Side-chain changes in a minibinder against a Vibrionaceae exonuclease domain-containing protein

The binder covers a surface built from several helices, neighbouring loops and a short stretch of strand on the target, an exonuclease domain-containing protein from Vibrionaceae. The surface mixes aromatic and aliphatic side chains with acidic and basic ones. Structures and outcomes alike come from computational prediction, not measurement.

Target sequence: MTKKNEKVHFSPNEICIIDVEATGLSPDSHPIEIAFLSLTDEEDSFLINPESVNYWTHWDGNAQDVHGISREECVENGISVYEAAQRLNNQLRGCLLISDAAGFDGWWIDVLFEAADLEQEFNVIDLADFVFGTGQDPAKMNEFFKFKEENTIPHRALADCKIIKDSAIKAGIFKEKYE

Starting binder, 68 residues: MSIEKLLSLSFYHRVEIDGEYVLLYVKFFKDGDKIKVRLVDVEDPDNVYVEEITEEEMEEILFELAYR

A model of the two together, with the target as the first chain:
Amino acid sequence: MTKKNEKVHFSPNEICIIDVEATGLSPDSHPIEIAFLSLTDEEDSFLINPESVNYWTHWDGNAQDVHGISREECVENGISVYEAAQRLNNQLRGCLLISDAAGFDGWWIDVLFEAADLEQEFNVIDLADFVFGTGQDPAKMNEFFKFKEENTIPHRALADCKIIKDSAIKAGIFKEKYE
Amino acid sequence: MSIEKLLSLSFYHRVEIDGEYVLLYVKFFKDGDKIKVRLVDVEDPDNVYVEEITEEEMEEILFELAYR
């Protein structure tokens, strides 16, 4: 049995680290900051204005203590949910996005696209599943977490993407430089 | 999102067990009215642990996973 139209090879500029900051971990949480960083160092980051979605009212002070972003900053400086989803699709269509916690980041991306009423045009997978699916030694994930833990994690989306990429390079998952 | 959607999520997590670091696959699930977590050693997948947890314990684990 052969699958058709499934993309199985990605150039380095088509593989991106993604990270999402959200209002908390409750079922009604939503994203507030998204960033990505390709293996060839293309990057983007933005805040999302929660008032662009009338039912996005959740805000957890404990999460704010971690990421340091106020709701007021998101309202003032964030883009609409539609603009955010469209921006991601325009830049990442057909790309493979890698998260070190895809259960969360994938969930918050689903929340974003559901609210925007747009089709998500890229895939988000866990870094561990990338390592396993490319036939790499599972022990590299243990090393990845070790290297990541050696950092002070700022819990801001783009800075976290850079730490994740650097830690994955140190673990041998990615090359230090791609052309 | 309901607790049922949270129970559809899975994670990989590095933990220290008896002085050694182990990479676990972590999956929450419901067994009747009980919340359980399945832990699989990624490098020894026949080594499976299942524990009953409270909702509070699940929230604590999720917090650690989200902010590690």

At the start, the binder's opening segment lies against target P27 and W107, and its first two strands reach from G103 and F104 across to F132, F145 and E149. Its last helix meets target L25, F104, V66 and H155. Each trial mutates the baseline, the best design so far, and is compared with it. Mutations always refer to the binder.

Trial 1 combines S2T and R68Q. S2 only grazes target P27, while the terminal R68 hydrogen-bonds to the backbone of target D100, rests on F145 and sits near the like charge of K148. The design ranks worse. T2 still grazes P27, and Q68 keeps F145 and makes a backbone hydrogen bond with K148, but the bond to D100 is gone. That loss may outweigh the relief of charge repulsion, although neither mutation is tested alone.

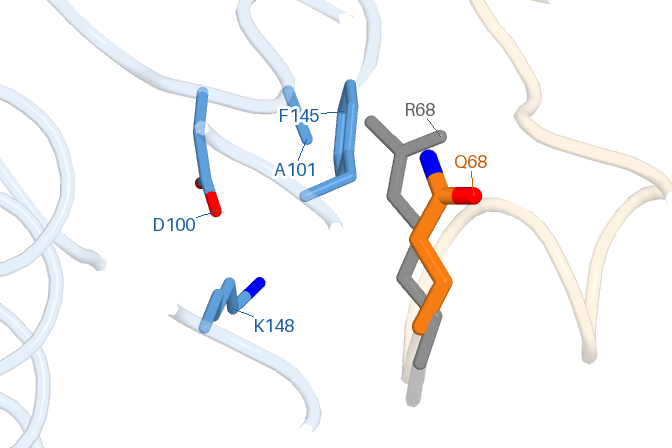
R68Q with target D100, A101, F145 and K148, showing the old side chain in gray, the new one in orange and target residues in blue. Here and below, any dashes link polar atoms that lie close in one sampled model; the discussion ignores those that don't recur across predictions.

Trial 2 makes F11Y in the first strand, where the phenylalanine lies against target G103 and F104. Computed binding goes down sharply. Y11 keeps F104 but loses G103. Glycine has no side chain, so a ring can approach the target helix closely here, and the added hydroxyl may be hard to fit or to leave without a polar partner.

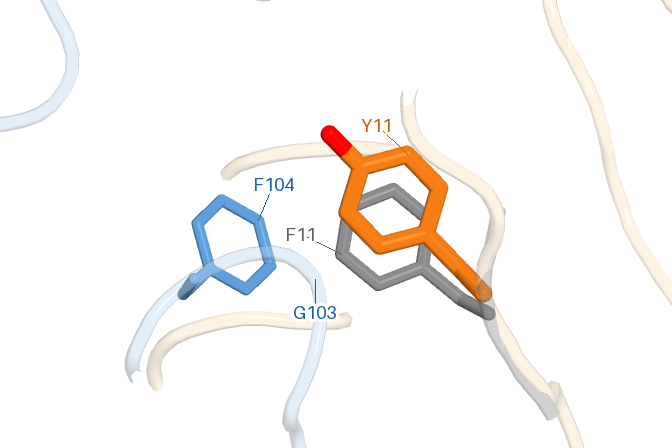
F11Y beside target G103 and F104.

Trial 3 pairs F11Y, at the same contact with G103 and F104, with P45L, at a loop position that has no steady target contact. The pair scores far below the baseline. L45 also stays clear of the target, and this time Y11 touches both G103 and F104. Loss of the glycine contact is thus unlikely to be the whole problem with tyrosine, and burial of its polar hydroxyl may matter more.

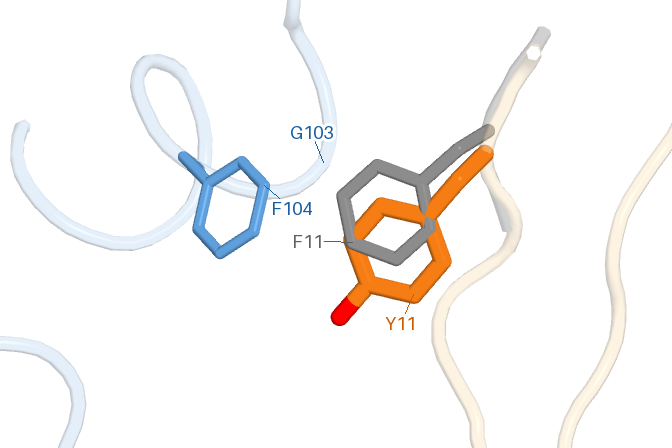
F11Y with target G103 and F104.

In trial 4, F11N replaces the ring on target G103 and F104 with a small amide. Predicted binding is greatly reduced. N11 leaves both residues and touches target A101 instead. Asparagine and tyrosine both bring polarity to this site, which suggests that it prefers a wholly nonpolar side chain.

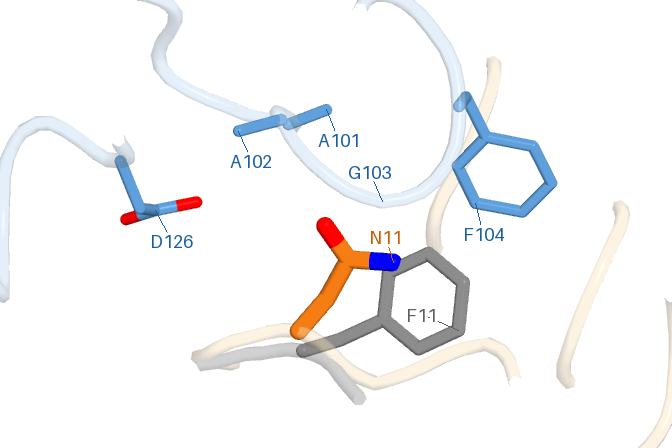
F11N among target A101, A102, G103, F104 and D126.

Trial 5 introduces L23N and A66N. L23, in the second strand, sits against target M141 and F145, and A66, in the last helix, against target L25 and F104. The design ranks far worse, and the prediction no longer places the binder with confidence, so no new contacts can be described. Each mutation puts an amide against a hydrophobic patch, where shedding water is probably costly. Either or both could be responsible.

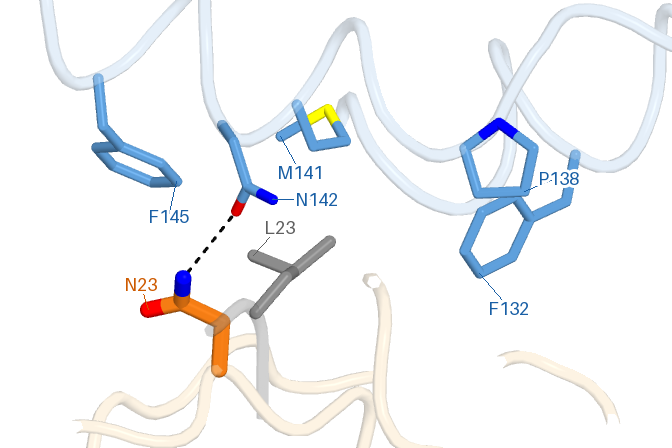
L23N with target F132, P138, M141, N142 and F145.

Trial 6 makes S2N and S10T, at loop positions that brush target P27 and G103, respectively. The pair is predicted to boost binding, and both mutations are carried into the new baseline. N2 and T10 touch the target as lightly as the serines do, while binder L23 gains contact with target F132. The branched threonine might steady the backbone leading into F11, but the local contacts do not explain the gain, and neither mutation can be credited separately.

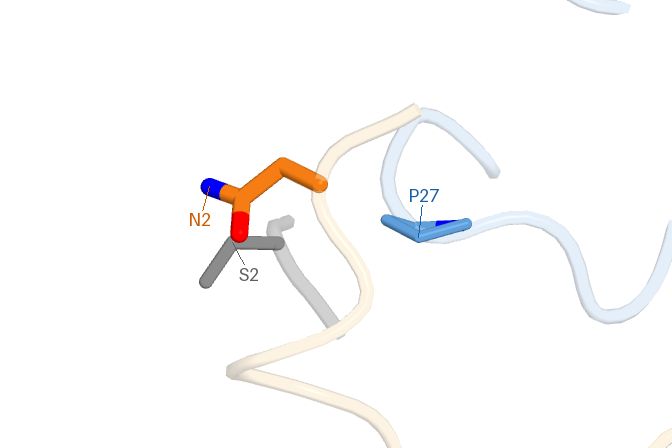
S2N near target P27.

Trial 7 applies F11Y to this updated baseline, in which F11 still rests on target G103 and F104. The result scores far below it. Y11 retains both contacts, but binder L6 loses target P27, L9 loses F104 and L23 loses F132. The hydroxyl appears to be poorly accommodated in this background too, perhaps loosening the surrounding fit.

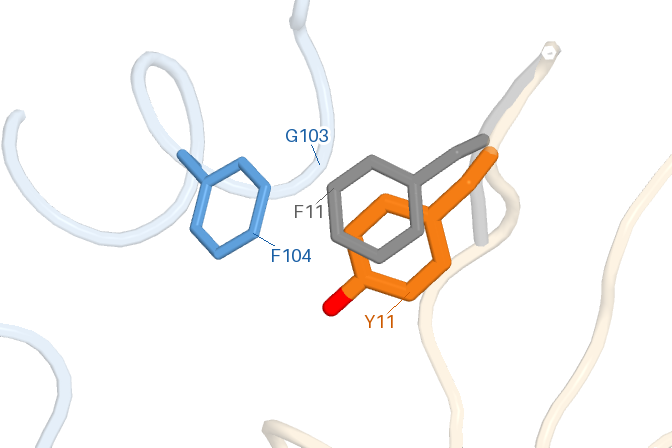
F11Y next to target G103 and F104.

In trial 8, L62A shortens a leucine of the last helix that presses on target F104. The mutation is predicted to diminish binding substantially. A62 makes only glancing contact with target L25 and F104. The opening segment also shifts: binder N2 gains a backbone hydrogen bond with target L25, while L6 leaves P27 and W107. A methyl group probably cannot fill the space that leucine occupies beside F104.

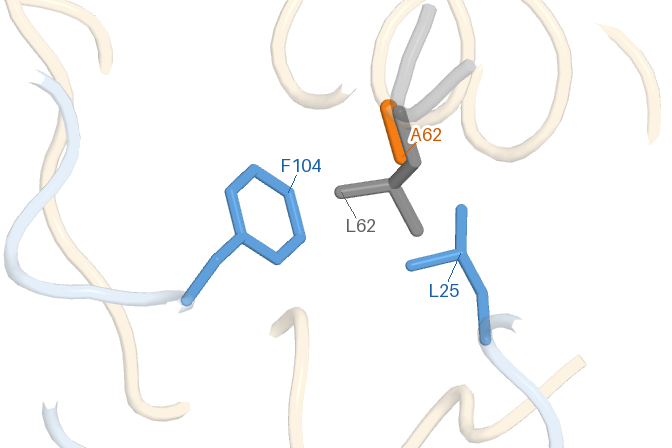
L62A with target L25 and F104.

Trial 9 makes H13T at a first-strand position with no steady target contact. Predicted binding is essentially unchanged, and the baseline keeps its histidine. T13 just reaches target F145, and binder R68 loses a backbone hydrogen bond with target K148. Threonine suits strands, and this position seems to contribute little directly, although its neighbours Y12 and R14 both engage the target.

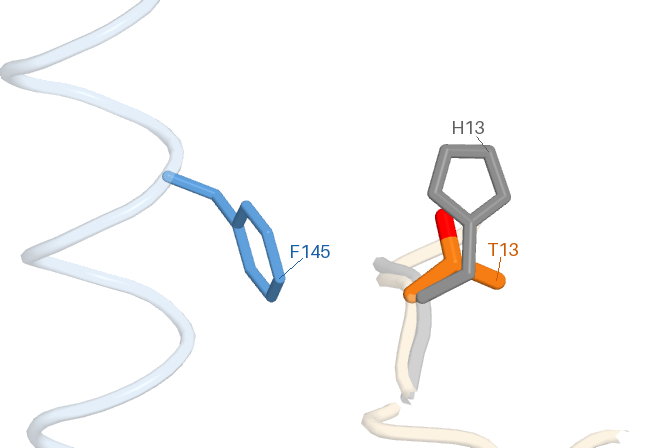
H13T near target F145.

Trial 10 combines S8K, at a first-helix position without a steady target contact, with L62A, at the leucine against target F104. The design ranks far worse. K8 finds no lasting partner, A62 again only skims L25 and F104, and binder F11 loses target G103. Since L62A alone gives a large drop, the missing leucine is a sufficient explanation, and the lysine does not rescue it.

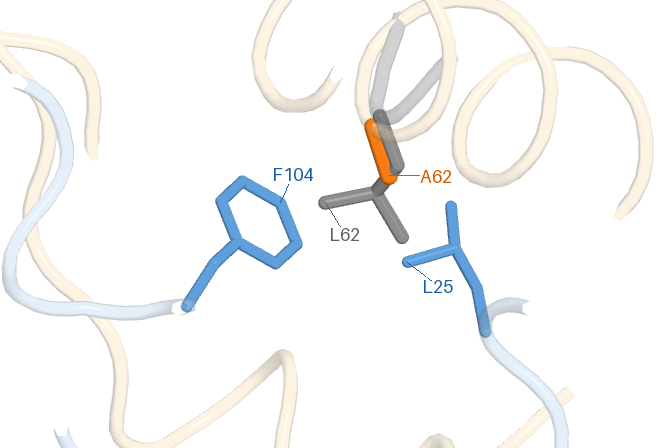
L62A beside target L25 and F104.

Trial 11 makes L9P together with F11Y. In the baseline, L9 spans target G103, F104 and W107, and F11 shares the first two. Computed binding goes down steeply. P9 retains only G103, while Y11 keeps G103 and F104. Binder R14 and Y21 gain hydrogen bonds with target N142, which evidently fail to compensate. Tyrosine is already unfavorable alone, so this pair cannot show the cost of the proline.

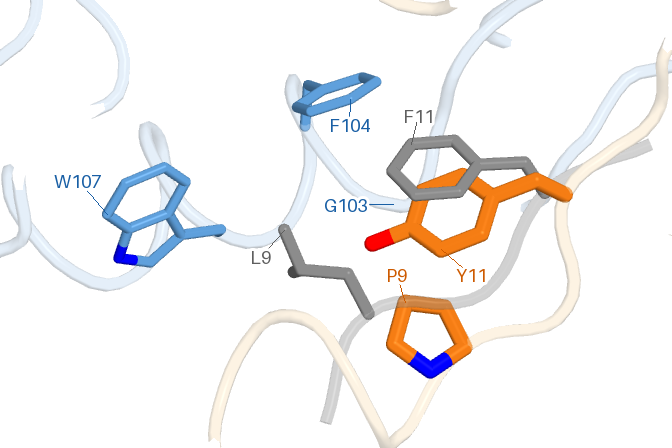
L9P and F11Y with target G103, F104 and W107.

Trial 12 joins K5D to F11Y. K5 lies against target W107, and F11 against G103 and F104. This combination scores far below the baseline. Y11 holds its contacts, but D5 has no steady hold on the target, and binder L9 loses F104. Lysine can lay its long aliphatic stem on a tryptophan ring, which the short, acidic aspartate is ill suited to do. The tyrosine could nevertheless account for the drop by itself.

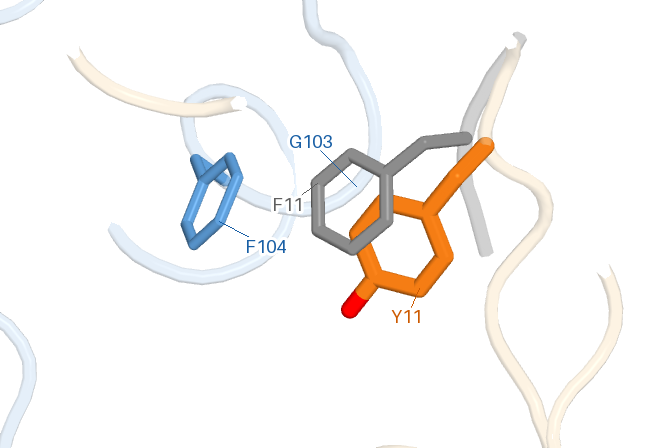
F11Y alongside target G103 and F104.

Trial 13 changes adjacent second-strand residues with V22A and L23R. V22 has a marginal contact with target N142, and L23 sits among F132, M141 and F145. Predicted binding is severely reduced, and no reliable arrangement of the complex emerges. Arginine would bring a long, charged side chain into a hydrophobic patch, and alanine may weaken the strand. Together with trial 5, this suggests a need for a nonpolar residue at position 23, though both trials include a second mutation.

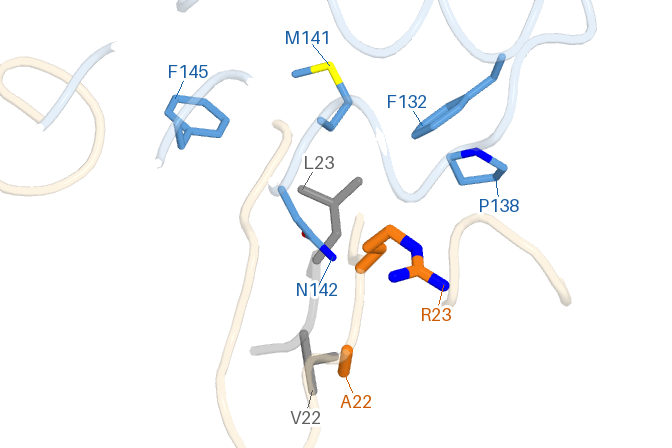
L23R and V22A with target F132, P138, M141, N142 and F145.

Trial 14 makes L9P alone, at the loop leucine touching target G103, F104 and W107. It ranks far worse. P9 contacts only G103, and binder L6 and L23 lose target P27 and F132, respectively. With the mutation isolated, the likely cause is that proline cannot reach the two aromatic rings, and it may also constrain the loop into a less suitable shape.

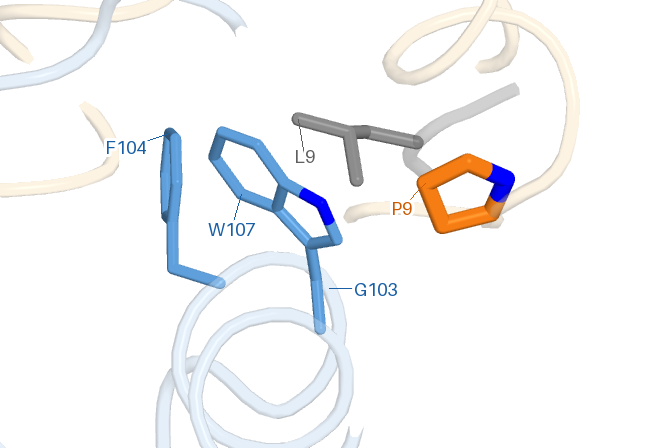
L9P beside target G103, F104 and W107.

Trial 15 introduces V42I and Y67K. V42 rests on target F132, and Y67, in the last helix, on target V66 and H155. Computed binding goes down by a wide margin, and the binder's placement becomes too uncertain to read contacts from. Exchanging a broad ring for a flexible, charged chain is the more drastic chemical change, but the larger isoleucine could also crowd F132. The trial does not separate them.

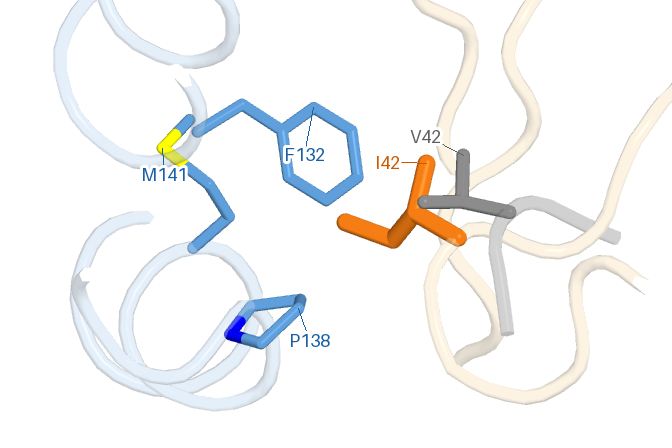
V42I with target F132, P138 and M141.

Trial 16 makes E51K, reversing a charge in the fourth strand at a position with no steady target contact. The design scores above the baseline, and the mutation is kept. K51 also lies away from the target, and the only contact change is that binder L65 leaves target F104, so the contacts do not explain the gain. Both proteins are acidic overall, and reduced long-range repulsion is one possibility.

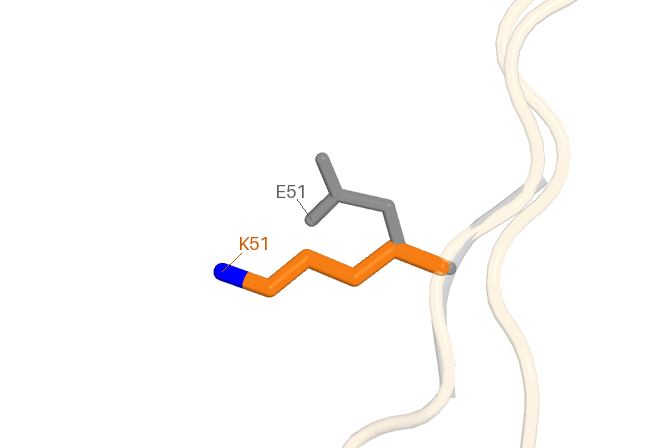
E51K, with no target residue close enough to be drawn.

The best design overall carries S2N, S10T and E51K. It ranks far better than the starting binder, and its interface is predicted with confidence.

Final binder: MNIEKLLSLTFYHRVEIDGEYVLLYVKFFKDGDKIKVRLVDVEDPDNVYVKEITEEEMEEILFELAYR

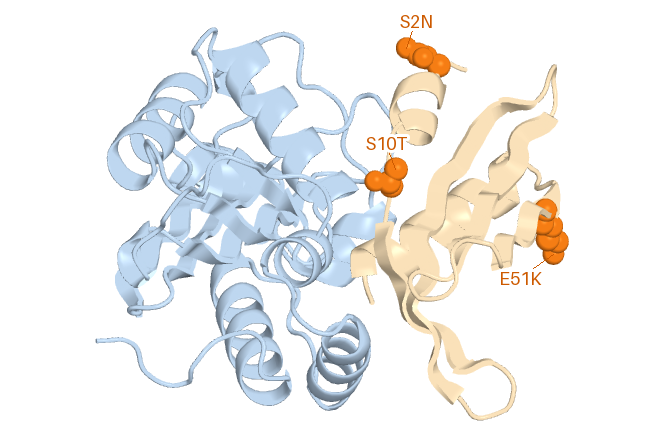
The whole final complex, with the target in pale blue, the binder in pale orange and side chains that differ from the start as orange spheres.

The predictions favor, above all, close nonpolar packing around target G103, F104 and W107. Single mutations support phenylalanine at binder position 11 and leucines at 9 and 62. They argue against tyrosine or asparagine at 11, proline at 9 and alanine at 62. Paired mutations give weaker support for keeping L23 against target F132, M141 and F145, a small nonpolar A66 against L25 and F104, V42 against F132, and an aromatic Y67 against V66 and H155. Amides or charges at 23, 66 and 67 appear only in designs that rank far worse.

Around these hydrophobic contacts, the modelled interface uses polar groups with defined partners. Binder Y12 hydrogen-bonds to target D129, R14 bonds to the backbone of N142 and forms a salt bridge with E149, and R68 reaches the backbone of D100. Of these, only R68 is varied, and only in a pair. The predicted gains come from positions with little or no target contact, so the favored design keeps its hydrophobic contacts intact and adds N2 with T10 at the edge of the interface and K51 away from it.